User: The target is PBS lyase from Cyanobacteriota: MNILDRQSDSEKLQHLSDFHPYKPMRPSERLRYLLELRHFLSDWTIACCFHLARQEQWSLTAEQILASLRSPTGFVREAVLAYLRVASPRTLRELLPLLRNDPDRLVATQVTQLMAELGLNSQPRRAV
The starting antibody Fv, numbered sequentially along each chain (H: heavy, L: light, target residues unprefixed), is: VH: QVQLQQSGAELVRPGTSVKISCKASGYTSDDYSFGWVKQRPGHGLEWIGDIWTENGKTNYNEKFKGKATLTADTSSSTAYMQLSSLTSEDSAVYFCATGLLFLDYWGQGTTLTVSS VL: DIQMTQSSSSFSVSLGDRTTITCKASEDVGFFLAWFQQKPGNAPRLLISGANTLRTGVPSRFSGSGSGKDYTLSITSLQTEDVATYYCQQVKSYPYTFGGGTKLEIK

Computed backbone of the complex, before any changes:
Amino acid sequence: MNILDRQSDSEKLQHLSDFHPYKPMRPSERLRYLLELRHFLSDWTIACCFHLARQEQWSLTAEQILASLRSPTGFVREAVLAYLRVASPRTLRELLPLLRNDPDRLVATQVTQLMAELGLNSQPRRAV
Amino acid sequence: QVQLQQSGAELVRPGTSVKISCKASGYTSDDYSFGWVKQRPGHGLEWIGDIWTENGKTNYNEKFKGKATLTADTSSSTAYMQLSSLTSEDSAVYFCATGLLFLDYWGQGTTLTVSS
Amino acid sequence: DIQMTQSSSSFSVSLGDRTTITCKASEDVGFFLAWFQQKPGNAPRLLISGANTLRTGVPSRFSGSGSGKDYTLSITSLQTEDVATYYCQQVKSYPYTFGGGTKLEIK
């Protein structure tokens, strides 16, 4: 994956979209494929993938969502939450309480606002 | 209601392999993981690994790498665990369980006995 | 690997009493903590997720508390059906390790 390490985030996304001329992938499949390589991507690229999926209404796998929600980088976690709010409110309700007291101030503010919007402020032991 | 049905008890010789199945029923189309847990008599629960059926991604406890191989067939909603090079230390009850992050639903367990 | 320690391997408790089971993580696991109940011959049952979220169908006499490294499962007014082994599990990072278990017995 050394070629991906040398390219700008925009070039990485374009490279994968043009990679298979005799087996073209849909943009959503290319994005999911790129996130399988997330260990070789910058945090900025990962966040951009979630913002693009949110904007284009493309689905991502639960594994990719959960892996990125655990990022040590706050703006990645913020991008995942923004994606979930649009793409999967049910998954957001399940995962949002896990980020209470998030160490990143902006994420913590986002979590507090989202929990209020979803009626999750007190924990009356509601689950699946 | 999600229900998990595991394959039946196994009695096998050392050095062989076994494949335990775990079939889920009552699923919606939600993306879940299948986790696997070992329990020996007098021992607690050991997390073996999990598999995410939509993208095939697997995660293993390092202790079980080389011992356990996790696969899944999304068309049949069935997860599999193959245990190789069996020894008496592999004799245990093996559970599959499923959930997004927390293991909400559990199979009944599969007893494996490795006899010399 | 994050180690989960349940310091007591067993308790003897009287019916109707309140009891607590503790679990200590070797690292901060935040709210990525679950509690399970297991009766002999059965699979574990998820009681508590997210350290303090009671799962559907679990009696309200069960509760969970704690964050960081120190966690507690509480049972108020112990019933005969609560005789079981209780395990904590962290789901903060792989491998998702369990505590050694705490067995409740009736005096």
């Amino acid at each position: 994956m050394n070629i991906l390490d040398r390219q700008s985030d925009s070039e990485k996304l374009q490279h994968l979209s043009d990679f298979h001329p005799y087996k073209p992938m849909r943009p959503s499949e290319r994005l999911r494929y790129l996130l399988e390589l997330r260990h070789f991507l910058s945090d900025w690229t990962i966040a951009c993938c979630f913002h693009l999926a949110r904007q284009e209404q493309w689905s991502l796998t639960a594994e990719q969502i959960l892996a990125s929600l655990r990022s040590p980088t706050g703006f990645v976690r913020e991008a995942v939450l923004a994606y979930l709010r649009v793409a999967s409110p049910r998954t957001l309700r399940e995962l949002l309480p896990l980020l209470r007291n998030d160490p990143d101030r902006l994420v913590a503010t986002q979590v507090t606002q989202l929990m209020a919007e979803l009626g999750l402020n007190s924990q009356p032991r509601r689950a699946v | 209601q999600v229900q998990l049905q595991q394959s039946g008890a196994e009695l096998v010789r050392p050095g062989t392999s076994v494949k335990i199945s775990c079939k889920a029923s009552g699923y919606t189309s939600d993306d879940y993981s299948f986790g696997w847990v070992k329990q020996r008599p007098g021992h607690g629960l050991e997390w073996i690994g999990d598999i995410w059926t939509e993208n095939g991604k697997t995660n293993y406890n390092e202790k079980f790498k080389g011992k356990a191989t996790l696969t899944a067939d999304t068309s049949s909603s069935t997860a599999y665990m193959q245990l190789s090079s069996l020894t008496s230390e592999d004799s245990a009850v093996y559970f599959c369980a499923t959930g997004l992050l927390f293991l909400d639903y559990w199979g009944q367990g599969t007893t494996l006995t490795v006899s010399s | 690997d994050i180690q989960m320690t349940q310091s007591s391997s067993s308790f003897s408790v009287s019916l109707g009493d309140r009891t607590t089971i503790t679990c200590k993580a070797s690292e901060d696991v935040g709210f990525f903590l679950a509690w399970f109940q297991q009766k002999p011959g059965n699979a574990p049952r998820l009681l508590i997720s997210g350290a303090n979220t009671l799962r559907t169908g679990v009696p309200s006499r069960f509760s969970g508390s704690g964050s960081g490294k120190d966690y507690t499962l509480s049972i108020t007014s112990l019933q005969t059906e609560d005789v079981a082994t209780y395990y904590c599990q962290q789901v903060k990072s792989y491998p998702y390790t369990f505590g050694g278990g705490t067995k409740l017995e009736i005096k």

Model: Every structure and binding outcome here is computed from a model, not measured.

User: L:Asn52 hydrogen-bonds to Arg100, and L:Tyr96 to Arg70. Is L:Asn52Asp + L:Tyr96His likely to make the binder stickier?

Model: Yes, it is predicted to be stickier and becomes the running best. L:Asp52 forms a salt bridge with Arg100, while L:His96 only grazes Arg70 and L:Arg55 loses its bridge to Glu94. The new charge pair plausibly helps, but this step cannot separate the substitutions.

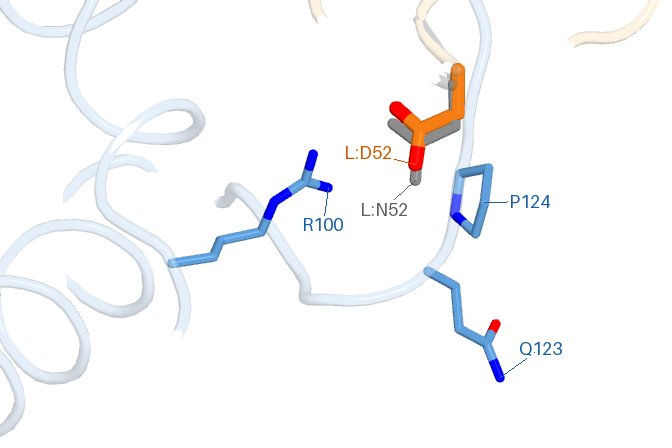
L:Asn52Asp near Arg100 and Pro124, with the old side chain gray, the new one orange and target residues blue. In every panel, a dashed line is a polar contact in that particular model; a bond that most other predictions lack is treated as absent in the text.

User: H:Tyr32 has no steady contact, and L:Lys92 brushes Arg70. With H:Tyr32Asp + L:Lys92Leu, does the binder become less sticky?

Model: No, it is predicted to be stickier, and both carry forward. L:Leu92's backbone hydrogen-bonds to Arg70, while H:Asp32 has no settled partner. Removing a positive charge beside Arg70 may contribute.

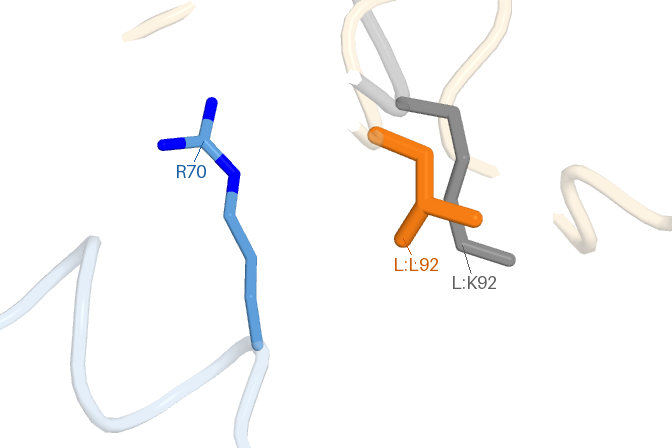
L:Lys92Leu beside Arg70.

User: H:Asp31 rests on Ala62, and L:Val91's backbone hydrogen-bonds to Arg70. True or false: H:Asp31Asn + L:Val91Asn strengthens binding.

Model: False; predicted binding is far weaker, so both are dropped. The model cannot place the binder reliably, leaving no contacts to explain why.

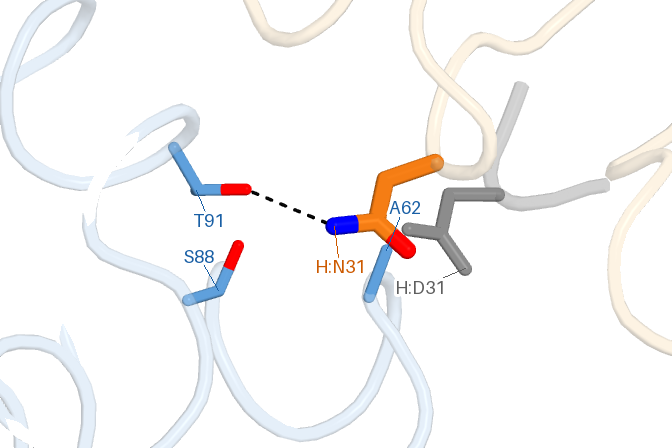
H:Asp31Asn near Ala62, Ser88 and Thr91.

User: L:Asp52 pairs with Arg100. Evaluate the effect of the reversal L:Asp52Asn on affinity.

Model: Predicted affinity decreases, so the aspartate stays. Asparagine offers Arg100 only a hydrogen bond. The two side chains are similar in size, which suggests that the negative charge matters.

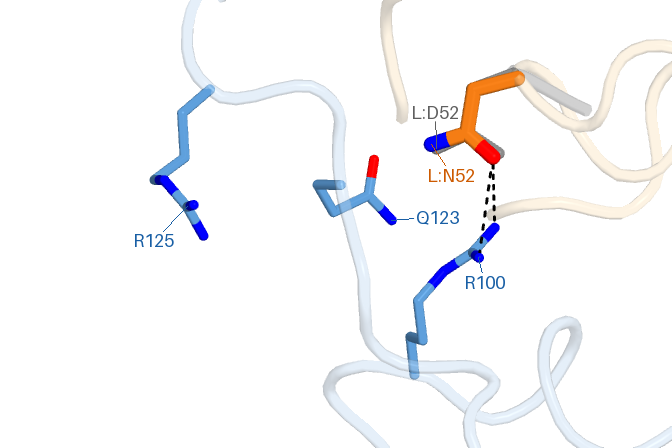
L:Asp52Asn near Arg100, Gln123 and Arg125.

User: L:Thr53 makes no lasting contact. Is L:Thr53Arg a stronger or weaker binder than the running best?

Model: Stronger in the model, and it is kept. L:Arg53 lies against Pro97 and hydrogen-bonds to Leu120's backbone. Its longer reach apparently outweighs sitting near the like-charged Arg100.

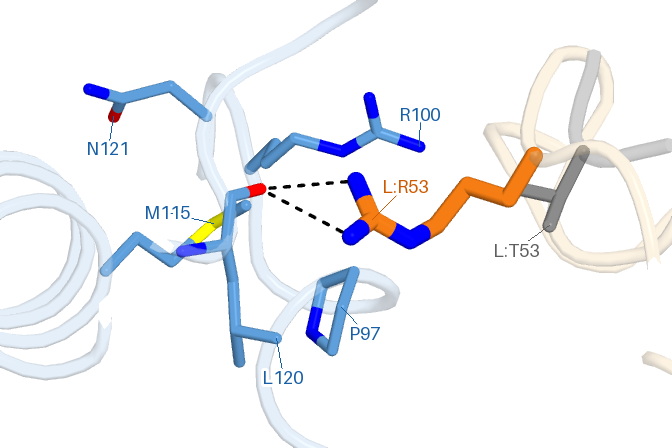
L:Thr53Arg among Pro97, Arg100 and Leu120.

User: H:Asn55 hydrogen-bonds to Glu36 and Glu63, and H:Leu100 nestles against Thr91, Glu94 and Leu95. Is H:Asn55Thr + H:Leu100Ala likely to be stickier?

Model: No, it is likely far less sticky and is discarded. No trustworthy complex emerges. Shortening either side chain could sacrifice its contacts.

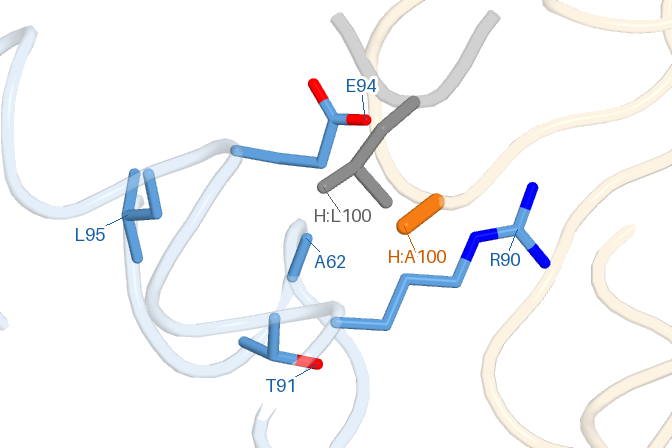
H:Leu100Ala near Thr91, Glu94 and Leu95.

User: H:Leu101 touches Leu66. Does H:Leu101Tyr make the binder less sticky?

Model: Yes, much less by prediction, so leucine stays. Tyrosine reaches Leu66, Arg70, Leu95 and Leu98, but H:Leu100 loses Leu95 and L:Phe32 loses Arg70. The larger ring seems to crowd its neighbors.

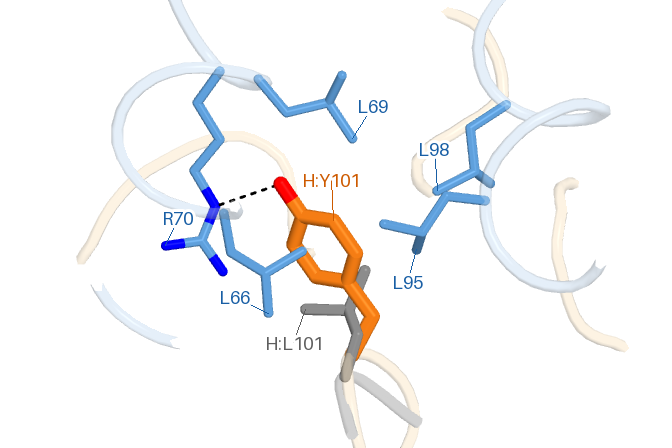
H:Leu101Tyr among Leu66, Arg70, Leu95 and Leu98.

User: H:Asp31 sits against Ala62, and L:Leu92's backbone bonds to Arg70. True or false: H:Asp31Gly + L:Leu92Phe strengthens binding.

Model: False; predicted binding is essentially unchanged, and the running best stands. Glycine hardly reaches Ala62, while L:Phe92 keeps the backbone bond, which needs no particular side chain.

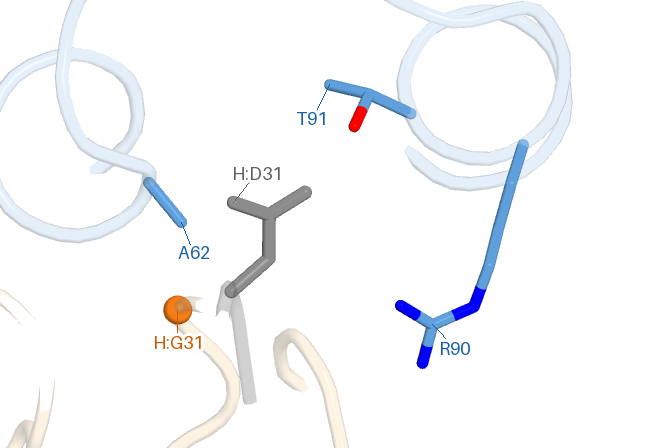
H:Asp31Gly near Ala62, Arg90 and Thr91.

User: H:Leu100 contacts Thr91, Glu94 and Leu95. How does H:Leu100Phe affect affinity?

Model: Computed affinity drops sharply, so it is rejected. The ring gains Ala62 and Leu66 but leaves Glu94. H:Asp32 loses a salt bridge it has formed with Arg90, and L:Phe32 slips off Leu69 and Arg70. Extra bulk probably disturbs the surrounding fit.

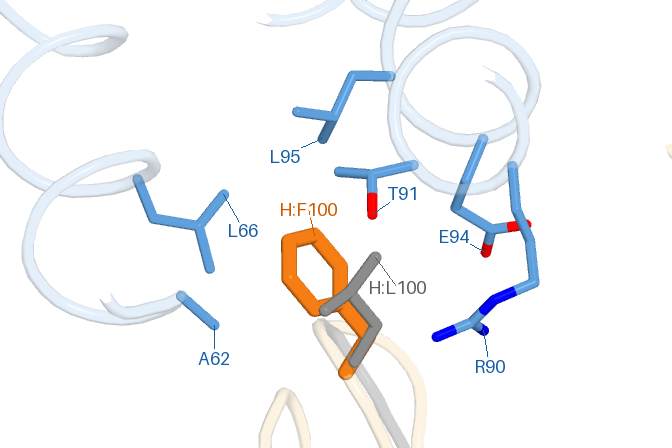
H:Leu100Phe near Ala62, Leu66, Thr91 and Leu95.

User: H:Asp32 pairs with Arg90, and L:Phe31 lies against Leu98, Arg100 and Asn101. Is H:Asp32Ser + L:Phe31Pro stronger or weaker than the running best?

Model: Far weaker in the model, and neither is kept. Serine has no stable partner, proline retains only Leu98, and H:Asn55 loses its bonds to Glu36 and Glu63. The lost charge, the lost ring or both could be responsible.

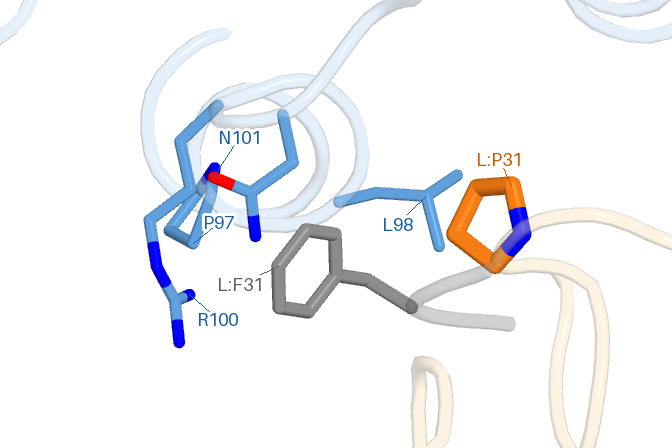
L:Phe31Pro near Leu98, Arg100 and Asn101.

User: H:Asn55 bonds to Glu36 and Glu63. Is H:Asn55Asp likely to make the binder stickier?

Model: No, it is predicted to be much less sticky, so asparagine stays. Aspartate touches Thr61 but puts negative charge near Glu36. It cannot donate asparagine's side-chain hydrogen bonds, and repulsion probably adds to the cost.

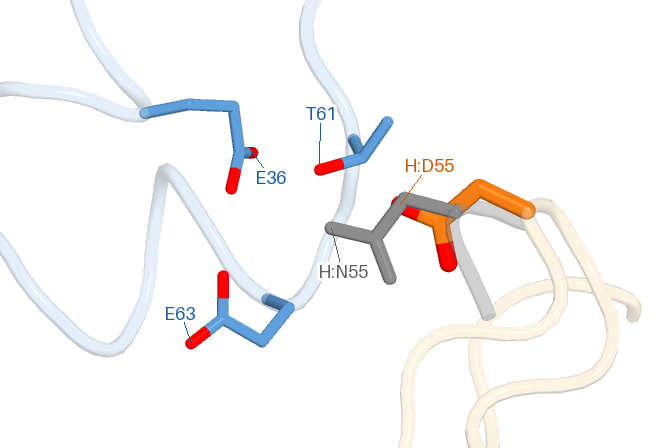
H:Asn55Asp near Glu36, Thr61 and Glu63.

User: L:Val91 meets Arg70 through its backbone. Does L:Val91Thr make the binder less sticky?

Model: Yes, far less in the prediction, so valine stays. The backbone bond survives, yet H:Asp32 loses Arg90 and H:Leu100 loses Thr91 and Glu94. Local contacts don't explain this; perhaps a nonpolar side chain here supports the binder's loops.

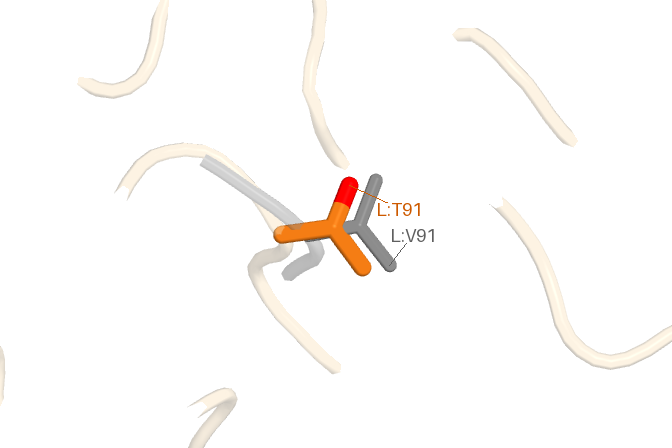
L:Val91Thr, with no target residue close enough to draw.

User: L:Arg53 contacts Pro97 and Leu120's backbone, near Arg100. True or false: L:Arg53Phe strengthens binding.

Model: False; modelled binding weakens greatly, and arginine stays. Phenylalanine keeps only Pro97, and the binder shifts, breaking heavy-chain links to Arg90, Glu36 and Glu63. The Leu120 hydrogen bond may help hold it in place.

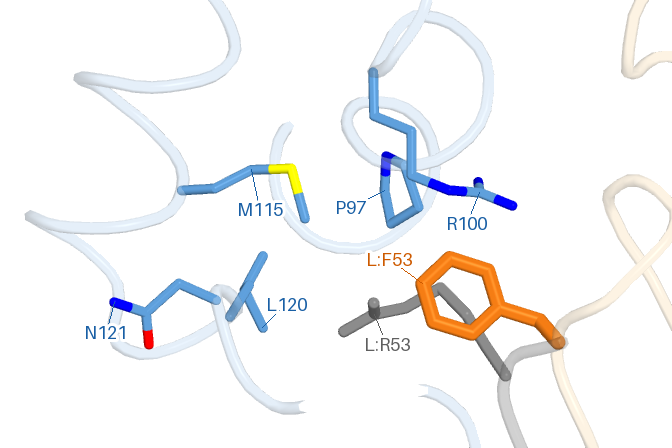
L:Arg53Phe among Pro97, Arg100 and Leu120.

User: H:Asp31 touches Ala62, and L:Phe32 covers Leu69, Arg70 and Leu98. Evaluate the effect of H:Asp31Glu + L:Phe32Trp on affinity.

Model: Predicted affinity increases, making this the running best. H:Glu31 hydrogen-bonds to Thr91, and L:Trp32 adds Leu66 to the old ring's contacts. Longer reach and broader hydrophobic coverage could each help.

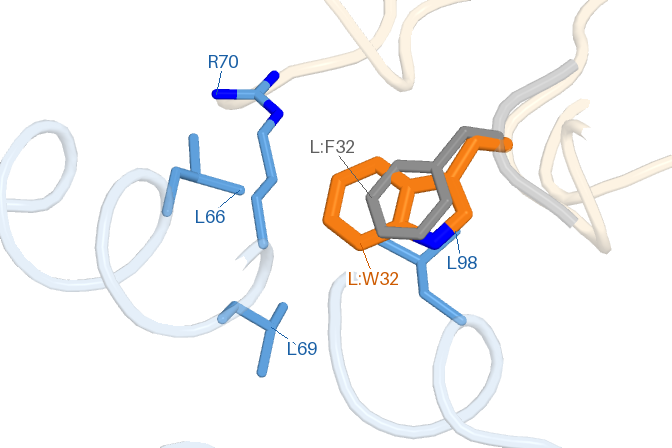
L:Phe32Trp against Leu66, Leu69, Arg70 and Leu98.

User: H:Asn55 now bonds to Glu36, Thr61 and Glu63, and L:Gly50's backbone to Arg100. Is H:Asn55Phe + L:Gly50Asn stronger or weaker than the running best?

Model: It is computed to be far weaker and is set aside. H:Phe55 only leans on Thr61, L:Asn50 skims Leu98, and the binder moves. Losing hydrogen bonds at both positions is a plausible cause.

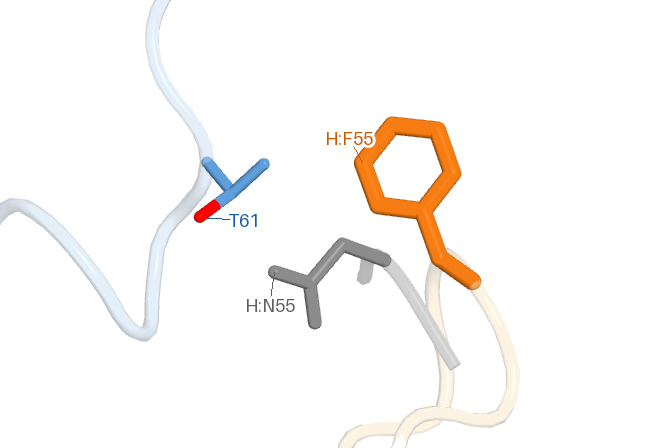
H:Asn55Phe beside Thr61, with the old binder overlaid on the new pose.

User: H:Glu31 bonds to Thr91, and L:Trp32 spans Leu66, Leu69, Arg70 and Leu98. Is H:Glu31Gln + L:Trp32Glu likely to be stickier?

Model: No, likely much less sticky, so both are dropped. H:Gln31 bonds to Leu60's backbone instead. L:Glu32 gains a salt bridge with Arg70 but abandons Leu66 and Leu69, possibly a poor trade on this leucine-rich surface.

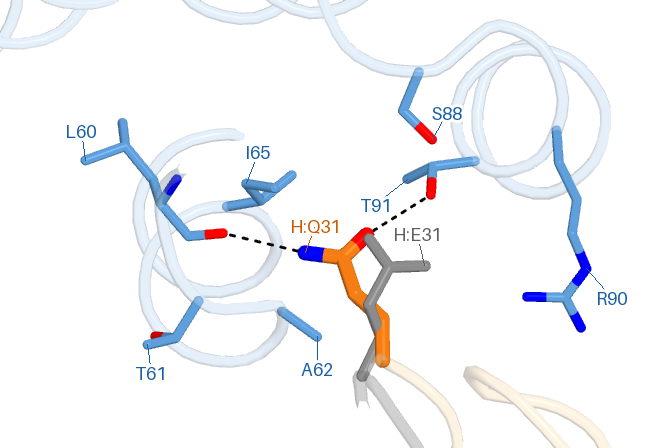
H:Glu31Gln near Leu60, Arg90 and Thr91.

User: H:Phe102 rests on Leu98, and L:Asp52 pairs with Arg100. Does H:Phe102Tyr + L:Asp52Leu make the binder less sticky?

Model: Yes, far less by prediction, and neither carries forward. Tyrosine just brushes Glu94 and Leu98, while leucine scarcely meets Arg100. Losing the salt bridge fits the earlier reversal, though tyrosine may also cost something.

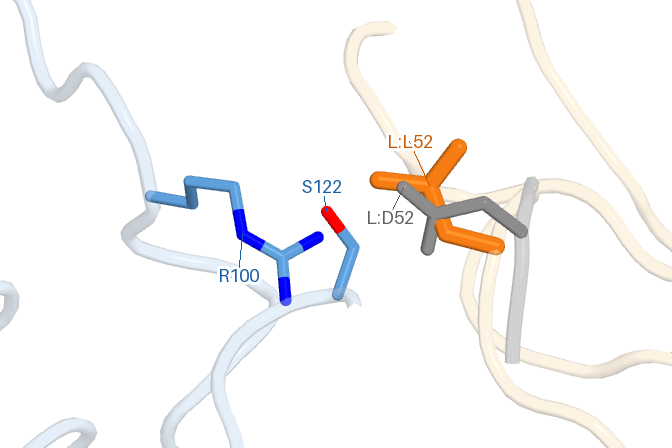
L:Asp52Leu near Arg100 and Ser122.

User: Which design is best overall?

Model: The one carrying H:Asp31Glu + H:Tyr32Asp + L:Phe32Trp + L:Asn52Asp + L:Thr53Arg + L:Lys92Leu + L:Tyr96His. It is predicted to bind far better than the start, with a confidently modelled interface.
Its sequence is: VH: QVQLQQSGAELVRPGTSVKISCKASGYTSDEDSFGWVKQRPGHGLEWIGDIWTENGKTNYNEKFKGKATLTADTSSSTAYMQLSSLTSEDSAVYFCATGLLFLDYWGQGTTLTVSS VL: DIQMTQSSSSFSVSLGDRTTITCKASEDVGFWLAWFQQKPGNAPRLLISGADRLRTGVPSRFSGSGSGKDYTLSITSLQTEDVATYYCQQVLSYPHTFGGGTKLEIK

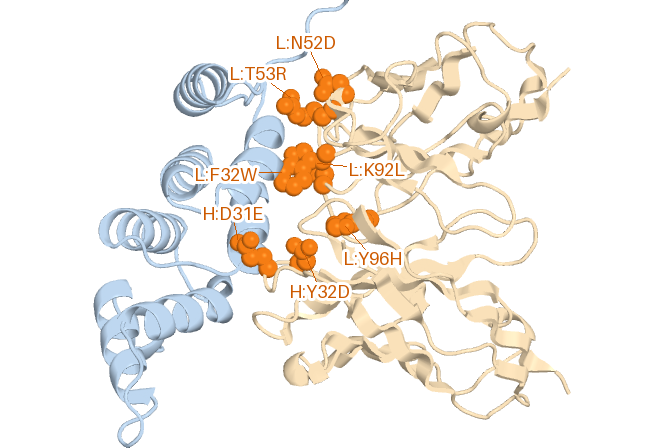
The final complex, with the target pale blue, the binder pale orange and changed side chains as orange spheres.

User: What does this target want from a binder?

Model: The predictions favor hydrophobic coverage of Leu66, Leu69, Leu95 and Leu98, supplied by H:Trp52, H:Leu100, H:Leu101, H:Phe102 and L:Trp32. Leucine suits H:100 and H:101, where aromatic rings fare badly despite reaching more of the target.

Around that patch, they favor matched polar partners: aspartate at L:52 for Arg100, arginine at L:53 for Leu120's backbone, and asparagine at H:55 for Glu36 and Glu63. H:Asp32 facing Arg90, H:Glu31 facing Thr91 and L:Trp32 have less direct support, since each changes only alongside another substitution. Arg70 is held by L:His96 and the backbones of L:Val91 and L:Leu92.

The predictions argue against negative charge at H:55, removing the charge at L:52, phenylalanine at L:53, and even a modestly polar replacement for L:Val91.